The target is a PqqD family protein from a Marinimicrobia bacterium.

Target sequence: MVDLRTVIPRPLVSHEIGKDGRVILLKPKFNSSFFKKYIMSRMKRPFYRIYLDEIGSAVWMKIDGKKCAATIADELYEEFKEKVEPRYERLWIFLVSMKRGKLVEF

Starting binder sequence: DDFEEDEFDLGFPKNEEDEYYLYDKLSGLFKEQLIRNIRELIRDFLYIREKLLKEGLMSKKEMKKTAKKFVKALEEVIKENQ

Here is the predicted structure of the unmutated complex.
């Protein structure tokens, strides 16, 4: 069992806020400095756009490289109550998924 | 514009079964789009390289150097997405 007090996620990508208030993550299609400098500036669509749901958007806005995951989960509970329970298990699954997608690091 | 092949939804999961689904979704969709984008980048790089060399806008030494960097960058992208 992972101790969420030791997990401090930080963002690896930028984001936009959509018309409905949802967070849209902007993952570069390439991470290499060569591709960023010489190729991506010419691309019509240089980013994957990842649309988060309401709860996922709230999680993203709490990821700042300073708050641990346990605190994020408790803050999420204050906002959403029973809708996010079991908050620690569900947040952990979400963070792991985002790490696998190279959207966050921890 | 026409198709949203580079747009994806990611939601706060209900349980561990959603983790398996999210993992497959992110891995598969990004991989397929990455392969298509690499193909287009190679084509565009070769076209621009040939044009610049023909027009004398870059030296052959510079073109060799940028080609080596391009290949290295492709290798990093492939490794990064395994």
């Amino acid at each position: 069992m992972v101790d969420l007090r030791t997990v401090i996620p930080r963002p690896l990508v930028s984001h936009e806020i959509g018309k409905d208030g949802r967070v849209i993550l902007l993952k570069p299609k390439f991470n290499s400095s060569f591709f960023k400098k010489y190729i991506m500036s010419r691309m019509k669509r240089p980013f994957y756009r990842i649309y988060l749901d309401e709860i996922g958007s709230a999680v993203w806005m709490k990821i700042d490289g300073k708050k641990c995951a346990a605190t994020i989960a408790d803050e999420l509970y204050e906002e959403f109550k029973e809708k996010v329970e079991p908050r620690y298990e569900r947040l952990w699954i979400f963070l792991v998924s985002m790490k696998r997608g190279k959207l966050v690091e921890f | 514009d026409d198709f949203e092949e580079d747009e994806f939804d990611l939601g706060f999961p209900k349980n561990e079964e959603d983790e398996y689904y999210l993992y497959d979704k992110l891995s598969g969709l990004f991989k397929e789009q990455l392969i298509r984008n690499i193909r287009e980048l190679i084509r565009d790089f070769l076209y621009i390289r040939e044009k610049l060399l023909k027009e004398g806008l870059m030296s052959k030494k510079e073109m060799k150097k940028t080609a080596k960097k391009f290949v290295k960058a492709l290798e990093e992208v492939i490794k990064e997405n395994q």

All structures and binding outcomes described here are computed predictions, not measurements.

## Step 1: K14->Q

Once K14->Q is introduced, the predicted interaction with the target stays about the same. Lysine and glutamine at this binder loop position both only graze target R90, which suggests that the charge here matters little. The starting sequence remains the working design.

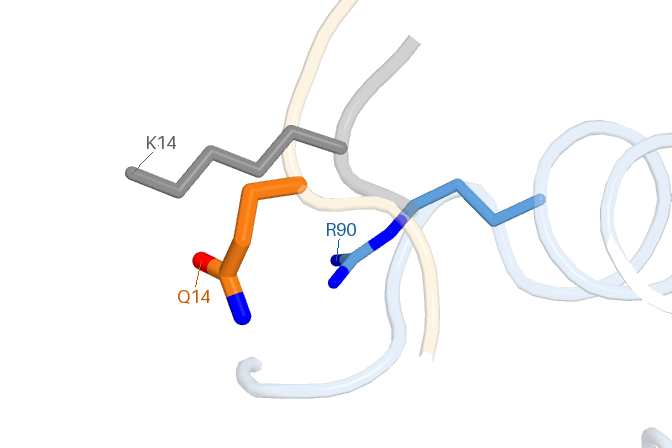
K14->Q beside target R90, with the old side chain in gray, the new one in orange and target residues in blue. Here and below, any dashes link polar atoms that lie close in one sampled model; the text counts only contacts that most of the models share.

## Step 2: F12->K/N15->Y/L34->F

Set against the working design, F12->K/N15->Y/L34->F is predicted to bind far more weakly. Binder F12 normally reaches from a loop into a largely hydrophobic pocket formed by target I55, V59, L76, V84, R90, L91 and F94, whereas binder N15 and L34 make little or no contact.

The variant cannot be placed reliably on the target, so its contacts are unknown. The cost of burying a charged lysine is a likely cause, although the other substitutions may contribute. None is kept.

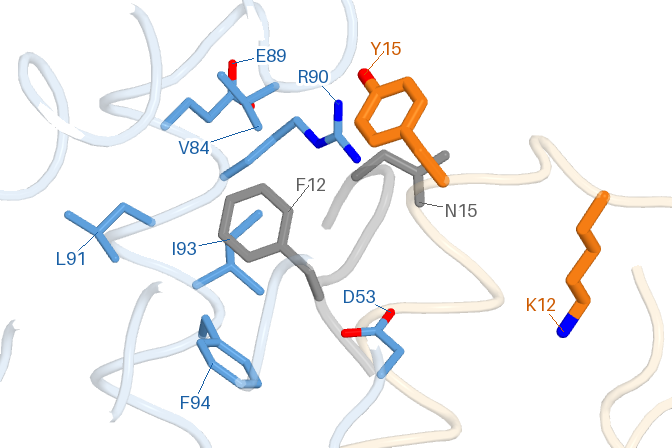
F12->K/N15->Y laid onto the earlier design's pose, among target D53, V84, E89, R90, L91, I93 and F94.

## Step 3: L22->Y/Y23->P/F30->L

L22->Y/Y23->P/F30->L improves predicted binding. All three lie in the binder's first helix. Tyrosine at 22 touches target S97 more lightly than leucine does, proline at 23 preserves the contact with target R100, and leucine at 30 stays against target K27 while exchanging I50 for Y48.

Elsewhere, binder K14, Y21 and D24 gain contacts with target R90, I93 and R100, respectively, while the binder's strand loses a few. The helix may be settling into a better fit, but no single substitution can take the credit. All three enter the working design.

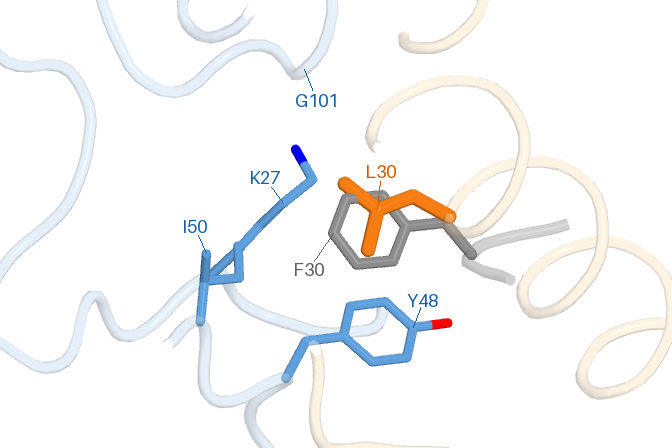
Binder F30->L with target K27, Y48, I50 and G101.

## Step 4: E19->K

Under E19->K, the computed affinity moves upward. The glutamate, in the loop before the binder's first helix, has no stable partner, whereas lysine lies against target I93. Binder Y22 also settles onto target I93, F94 and S97, while the contacts just gained by binder K14 and Y21 lapse.

A close approach between two acids, binder E16 and target E89, disappears as well. A less negative loop plausibly suits this acidic neighbor, and the closer packing of Y22 may help. K19 is carried forward.

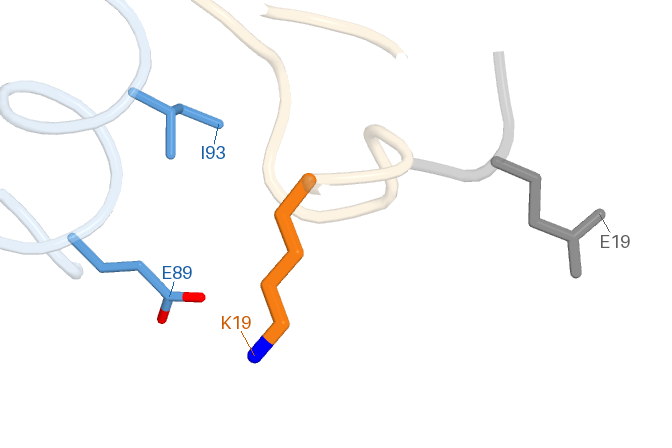
E19->K near target E89 and I93, with the old binder laid onto the new pose.

## Step 5: N15->E

Introduced into the working design, N15->E produces essentially no change in predicted binding. The loop asparagine skims target E85, P86 and R90, and glutamate rests more firmly on P86. This small added contact appears to be worth little, and N15 stays.

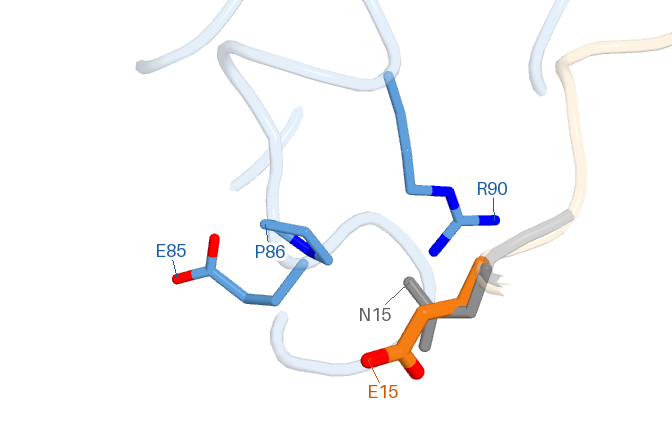
N15->E with target E85, P86 and R90.

## Step 6: L41->V

For L41->V, the prediction is about the same affinity. From the binder's first helix, leucine touches target F30, F35 and I39. The shorter valine gives up I39 but retains both aromatic rings, which suggests that a smaller hydrophobic side chain suffices. The working design keeps L41.

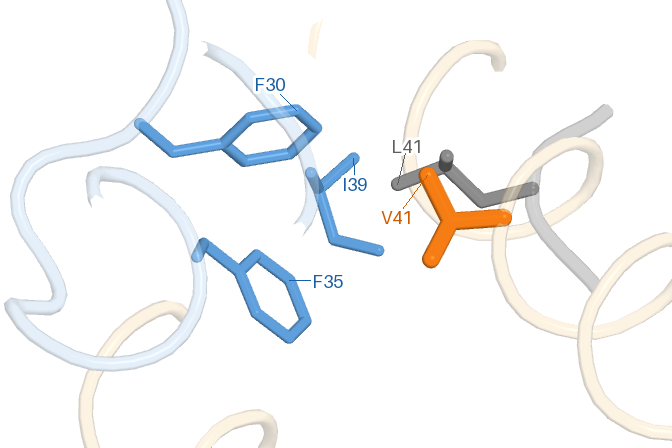
L41->V with target F30, F35 and I39.

## Step 7: E7->D/F8->L/L30->P

With E7->D/F8->L/L30->P in place, the modelled interaction weakens sharply. In the binder's strand, position 7 still touches target Y51, and position 8 keeps its backbone hydrogen bonds to target R49 and Y51, but its side chain moves from target Y48 to I50. Proline at 30 loses the leucine's contacts with target K27 and Y48, and binder D6 loses its backbone bond to R49.

Poorer packing around Y48 and the strain of a proline within a helix are both plausible causes. The set is discarded.

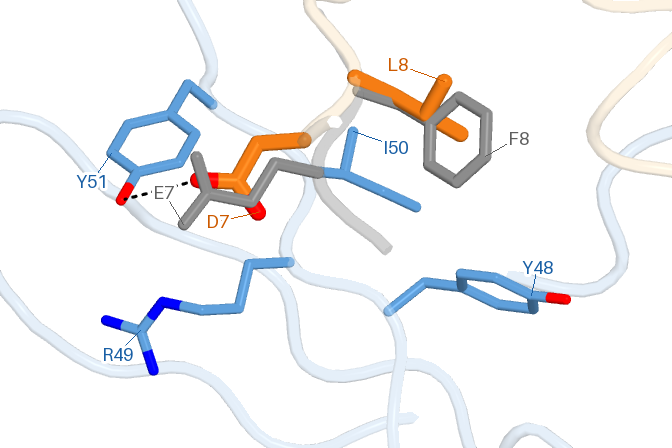
E7->D/F8->L alongside target Y48, R49, I50 and Y51.

## Step 8: P13->Y

Compared with the working design, the P13->Y variant is far inferior in predicted binding. The loop proline nestles against target R90, I93 and F94. Tyrosine preserves the backbone hydrogen bond to R90 but none of this packing, and binder Y22 also loses target I93 and S97.

The compact proline ring probably both fits this surface and steadies the loop next to binder F12, which a larger aromatic group apparently cannot do. P13 is retained.

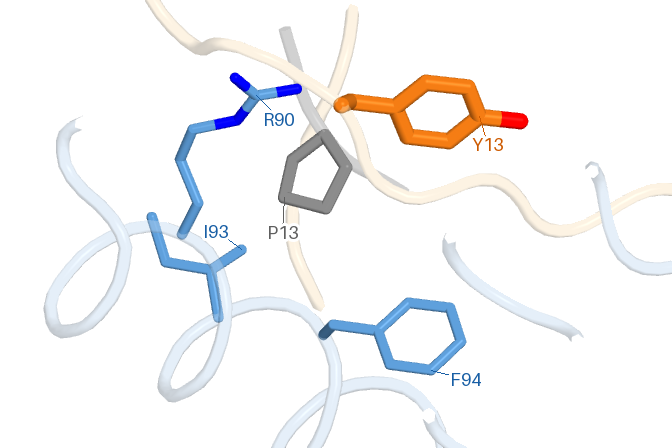
P13->Y with target R90, I93 and F94.

## Step 9: N37->D

N37->D strengthens predicted binding. Both residues, from the binder's first helix, lie against target F30 and form a hydrogen bond with target Y48, so the contacts alone do not explain the gain. Aspartate has nearly the shape of asparagine, and its charged group may accept a stronger hydrogen bond at the same reach. D37 joins the working design.

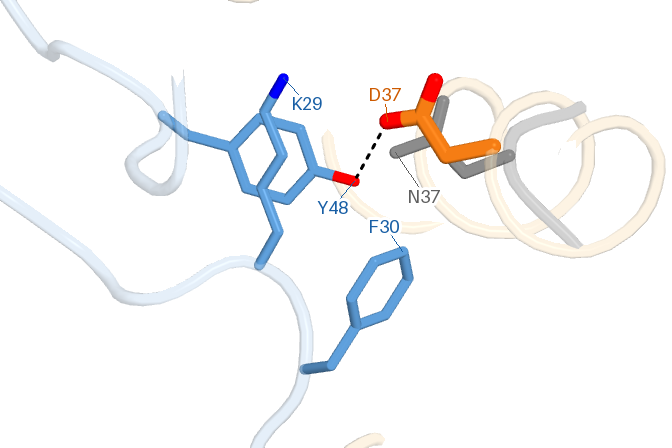
N37->D with target K29, F30 and Y48.

## Step 10: Q33->L

Under Q33->L, the expected affinity falls. Either side chain at this first-helix position rests on target Y48, so the local contact offers no clear reason. Two salt bridges present in the working design are lost elsewhere, binder E7 to target R45 and binder K19 to target E89, which may indicate an indirect effect. Q33 stays.

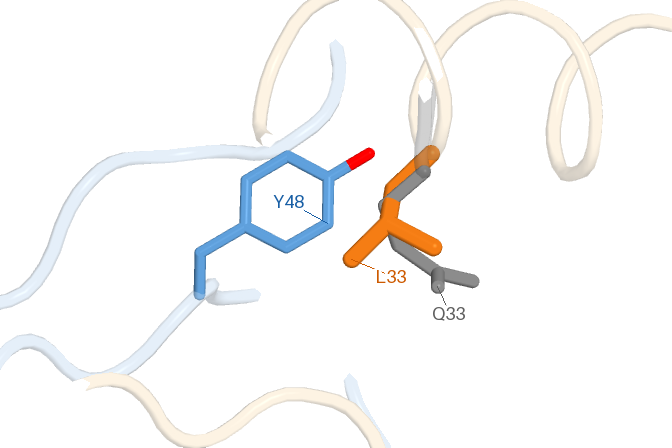
Q33->L beside target Y48.

## Step 11: D9->F

Placed in the working design, D9->F yields no appreciable change in computed binding. The aspartate on the binder's strand only brushes target Y51, while phenylalanine lies against target Y51 and D53. Binder F3 also reaches Y51, but the salt bridge from binder K19 to target E89 is lost. The gains and the loss may cancel, and the substitution is not adopted.

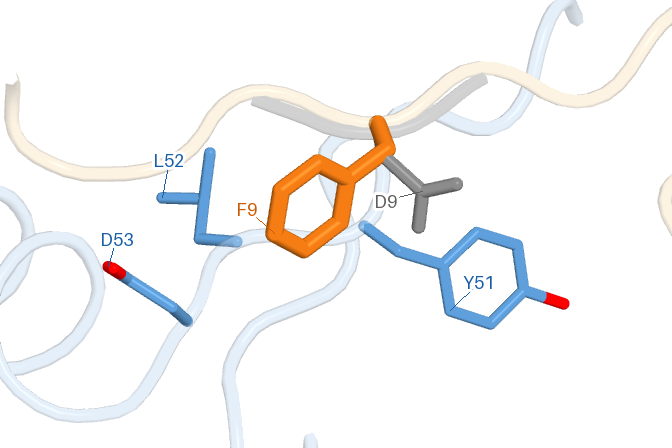
D9->F with target Y51, L52 and D53.

## Step 12: F8->W/A73->E/E76->M

The predicted outcome of F8->W/A73->E/E76->M is a loss of affinity. Tryptophan preserves the strand's backbone bonds and its contact with target Y48. In the binder's second helix, methionine at 76 gives up the hydrogen bond to target S32, and glutamate at 73 takes it over.

That glutamate, however, brings a charge against target F34 and F35, where alanine is probably the better match. Binder D37 also loses contact with target F30. The effects cannot be separated, and all three substitutions are dropped.

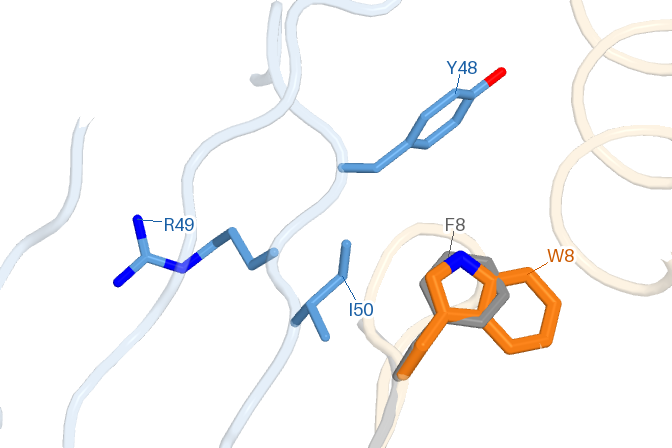
F8->W with target Y48, R49 and I50.

## Step 13: D37->E

Once D37->E is made, the predicted interaction weakens. Glutamate, longer by one methylene group, forms a salt bridge with target K29 but leaves both the contact with target F30 and the hydrogen bond to target Y48. Asparagine and aspartate each make those two contacts, so a negative charge here seems to help only at the shorter length. D37 remains.

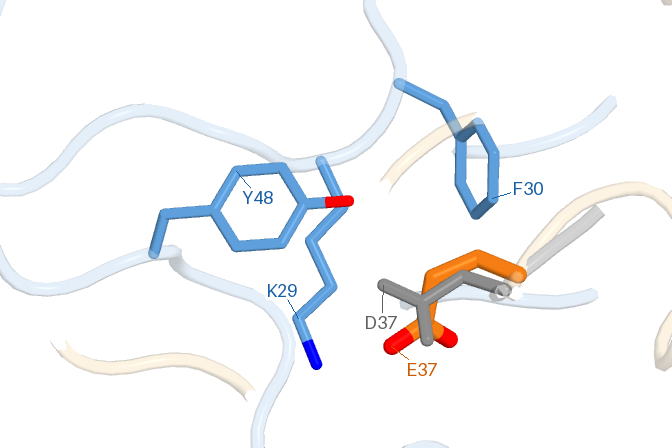
D37->E with target K29, F30 and Y48.

## Step 14: P13->R/K14->E/S27->T

Against the working design, P13->R/K14->E/S27->T shows far poorer modelled binding. Arginine at 13 keeps the backbone bond to target R90 but loses the proline's packing against R90, I93 and F94. Glutamate at 14 gains contact with R90, while threonine at 27, in the first helix, draws away from target R100. Binder Y22 loses target F94 and S97.

The resemblance to step 8 makes removal of the proline the leading suspect, though it is not isolated here. The working design is unchanged.

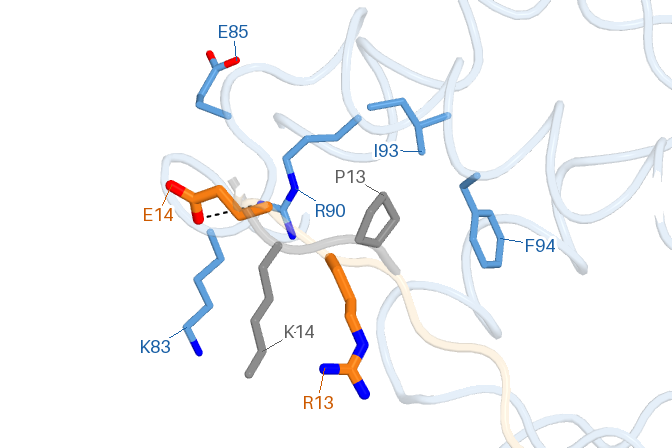
P13->R/K14->E with target K83, E85, R90, I93 and F94.

## Step 15: D6->I/K19->A/A73->Y

D6->I/K19->A/A73->Y greatly weakens predicted binding. Just before the binder's strand, D6 forms salt bridges with target K29 and R45 and a backbone bond with target R49. Isoleucine loses all three and touches only target Y48. Alanine at 19 trades the salt bridge with target E89 for contact with I93, and tyrosine at 73 shifts from target F34 toward F30 and S32.

The loss of several charge pairs is a likely cause, possibly compounded by the bulk at 73. None of the substitutions is carried forward.

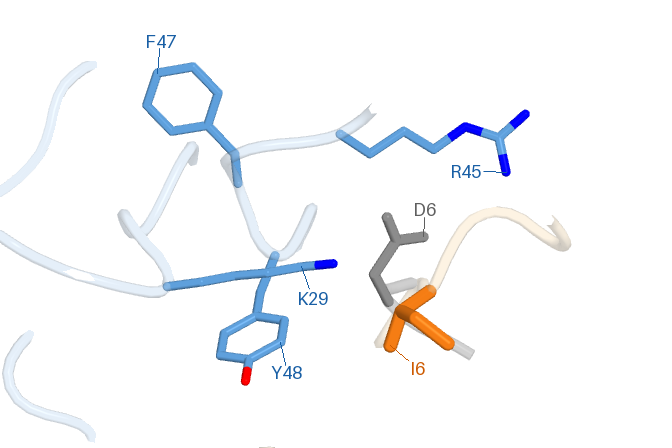
D6->I with target K29, R45, F47 and Y48.

## Step 16: L10->F/F12->M/E76->L

With L10->F/F12->M/E76->L, the computed affinity moves downward. Phenylalanine at strand position 10 adds contacts with target I50, S97 and M98. Methionine at 12 stays in the pocket but no longer touches target V59, L76, V84 or F94, and leucine at binder position 76 loses the hydrogen bond to target S32.

A flexible methionine seems to fill the pocket less completely than an aromatic ring, though the other substitutions may share the blame. The set is not kept.

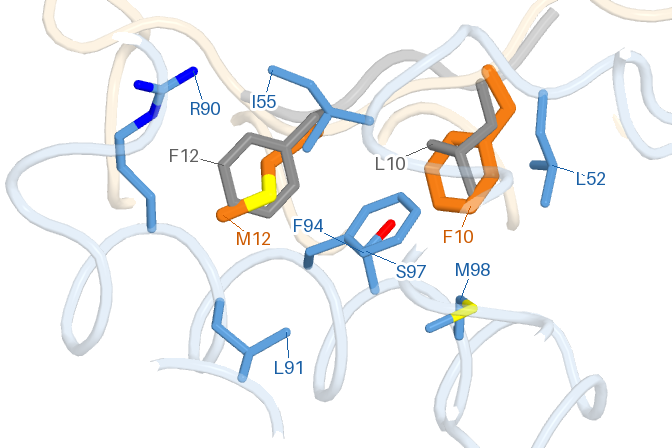
L10->F/F12->M among target L52, I55, R90, L91, F94, S97 and M98.

## Step 17: F8->L/L41->G/E76->F

Introduced together, F8->L/L41->G/E76->F produce a large loss in predicted binding. Leucine at 8 again keeps the backbone pairing but loses target Y48. Glycine at 41 gives up target F30 and F35, and phenylalanine at 76 touches target S32 without a hydrogen bond.

Unlike the tolerated valine, glycine offers the two rings no side chain and tends to destabilize a helix. Lost packing at two separate sites plausibly accounts for the decline, and the working design stands.

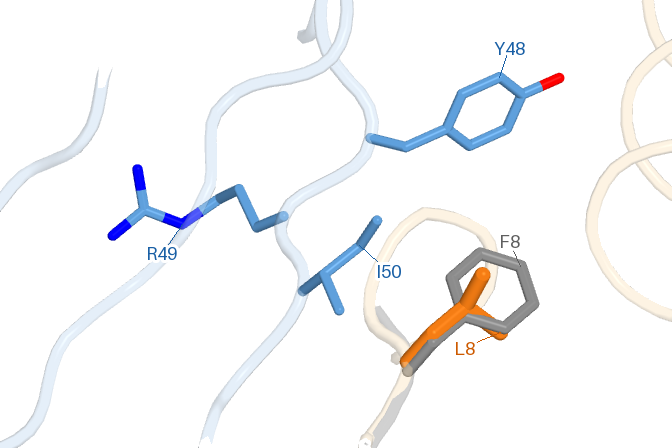
F8->L with target Y48, R49 and I50.

## Step 18: D6->T/K69->H/A73->M

For D6->T/K69->H/A73->M, the prediction is lower affinity. Threonine at 6 retains the backbone bond to target R49 but cannot form the salt bridges with target K29 and R45. In the second helix, histidine at 69 loosens the contact with target F34. Methionine at 73 still touches target F34 and F35, yet binder L41 and F70 both lose F35.

The missing charge at 6 and crowding at 73 could each contribute. The variant is set aside.

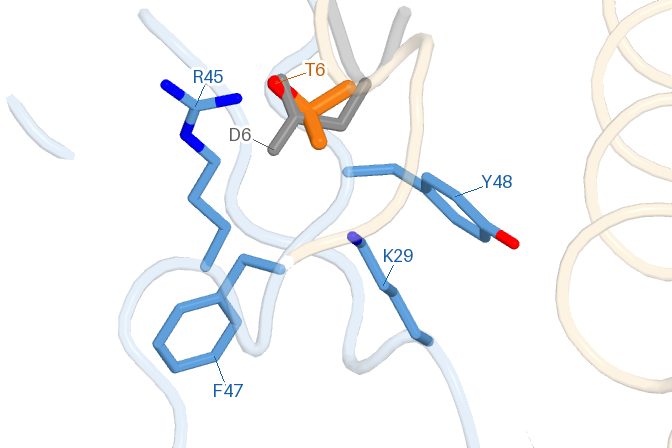
D6->T with target K29, R45, F47 and Y48.

## Step 19: P23->Y/A73->Y/E76->K

Once P23->Y/A73->Y/E76->K is introduced, the modelled interaction becomes much weaker. Tyrosine at 23 gains a hydrogen bond to target R100 but loses target V96. Tyrosine at 73 bonds to the backbone of target N31 while again leaving F34, and lysine at 76 loses the bond to target S32.

Binder Y22 also comes away from target I93 and F94, and binder K19 from target E89. The new hydrogen bonds apparently cannot offset these scattered losses, and none of the substitutions is adopted.

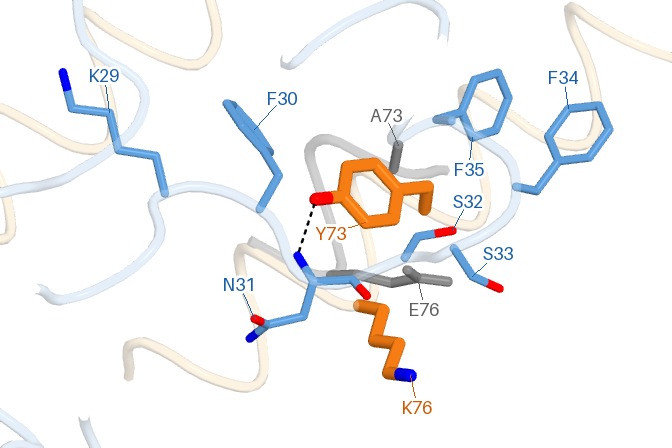
A73->Y/E76->K beside the target segment from K29 to F35.

## The resulting design

The best design overall is the one reached at step 9. It carries E19->K/L22->Y/Y23->P/F30->L/N37->D and is predicted to bind far better than the starting binder.

Final binder sequence: DDFEEDEFDLGFPKNEEDKYYYPDKLSGLLKEQLIRDIRELIRDFLYIREKLLKEGLMSKKEMKKTAKKFVKALEEVIKENQ

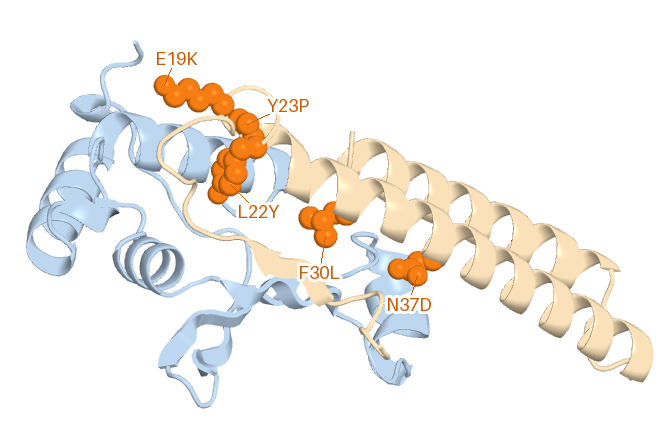
The whole final complex, with the target in pale blue, the binder in pale orange and the side chains that differ from the start as orange spheres.

## What the target asks of a binder

The predictions favor a binder strand whose F8 and L10 pair with the backbone of target R49, Y51 and D53, with an aromatic side chain at 8 against target Y48. Before the strand, they favor an acid at 6 for target K29 and R45. After it, they favor phenylalanine at 12 in the hydrophobic pocket and proline at 13 against target R90, I93 and F94. Of these side chains, only the proline is tested alone.

Further along the binder, lysine is preferred to glutamate at 19, near target E89, and Y22, P23 and L30 are favored as a group. Position 37 does best with a short acid that meets target F30 and Y48, and glutamine outperforms leucine at 33. The aromatic patch of target F30, F34 and F35 appears to suit an aliphatic side chain at binder position 41 and a small one at 73, with binder E76 bonding to target S32 nearby.

The predictions disfavor replacing binder P13 or lengthening D37. They also disfavor combinations that remove the ring at 8 or 12, neutralize 6, enlarge 73, or put proline at 30 or glycine at 41. Added contacts at 9 and 15 bring no predicted gain.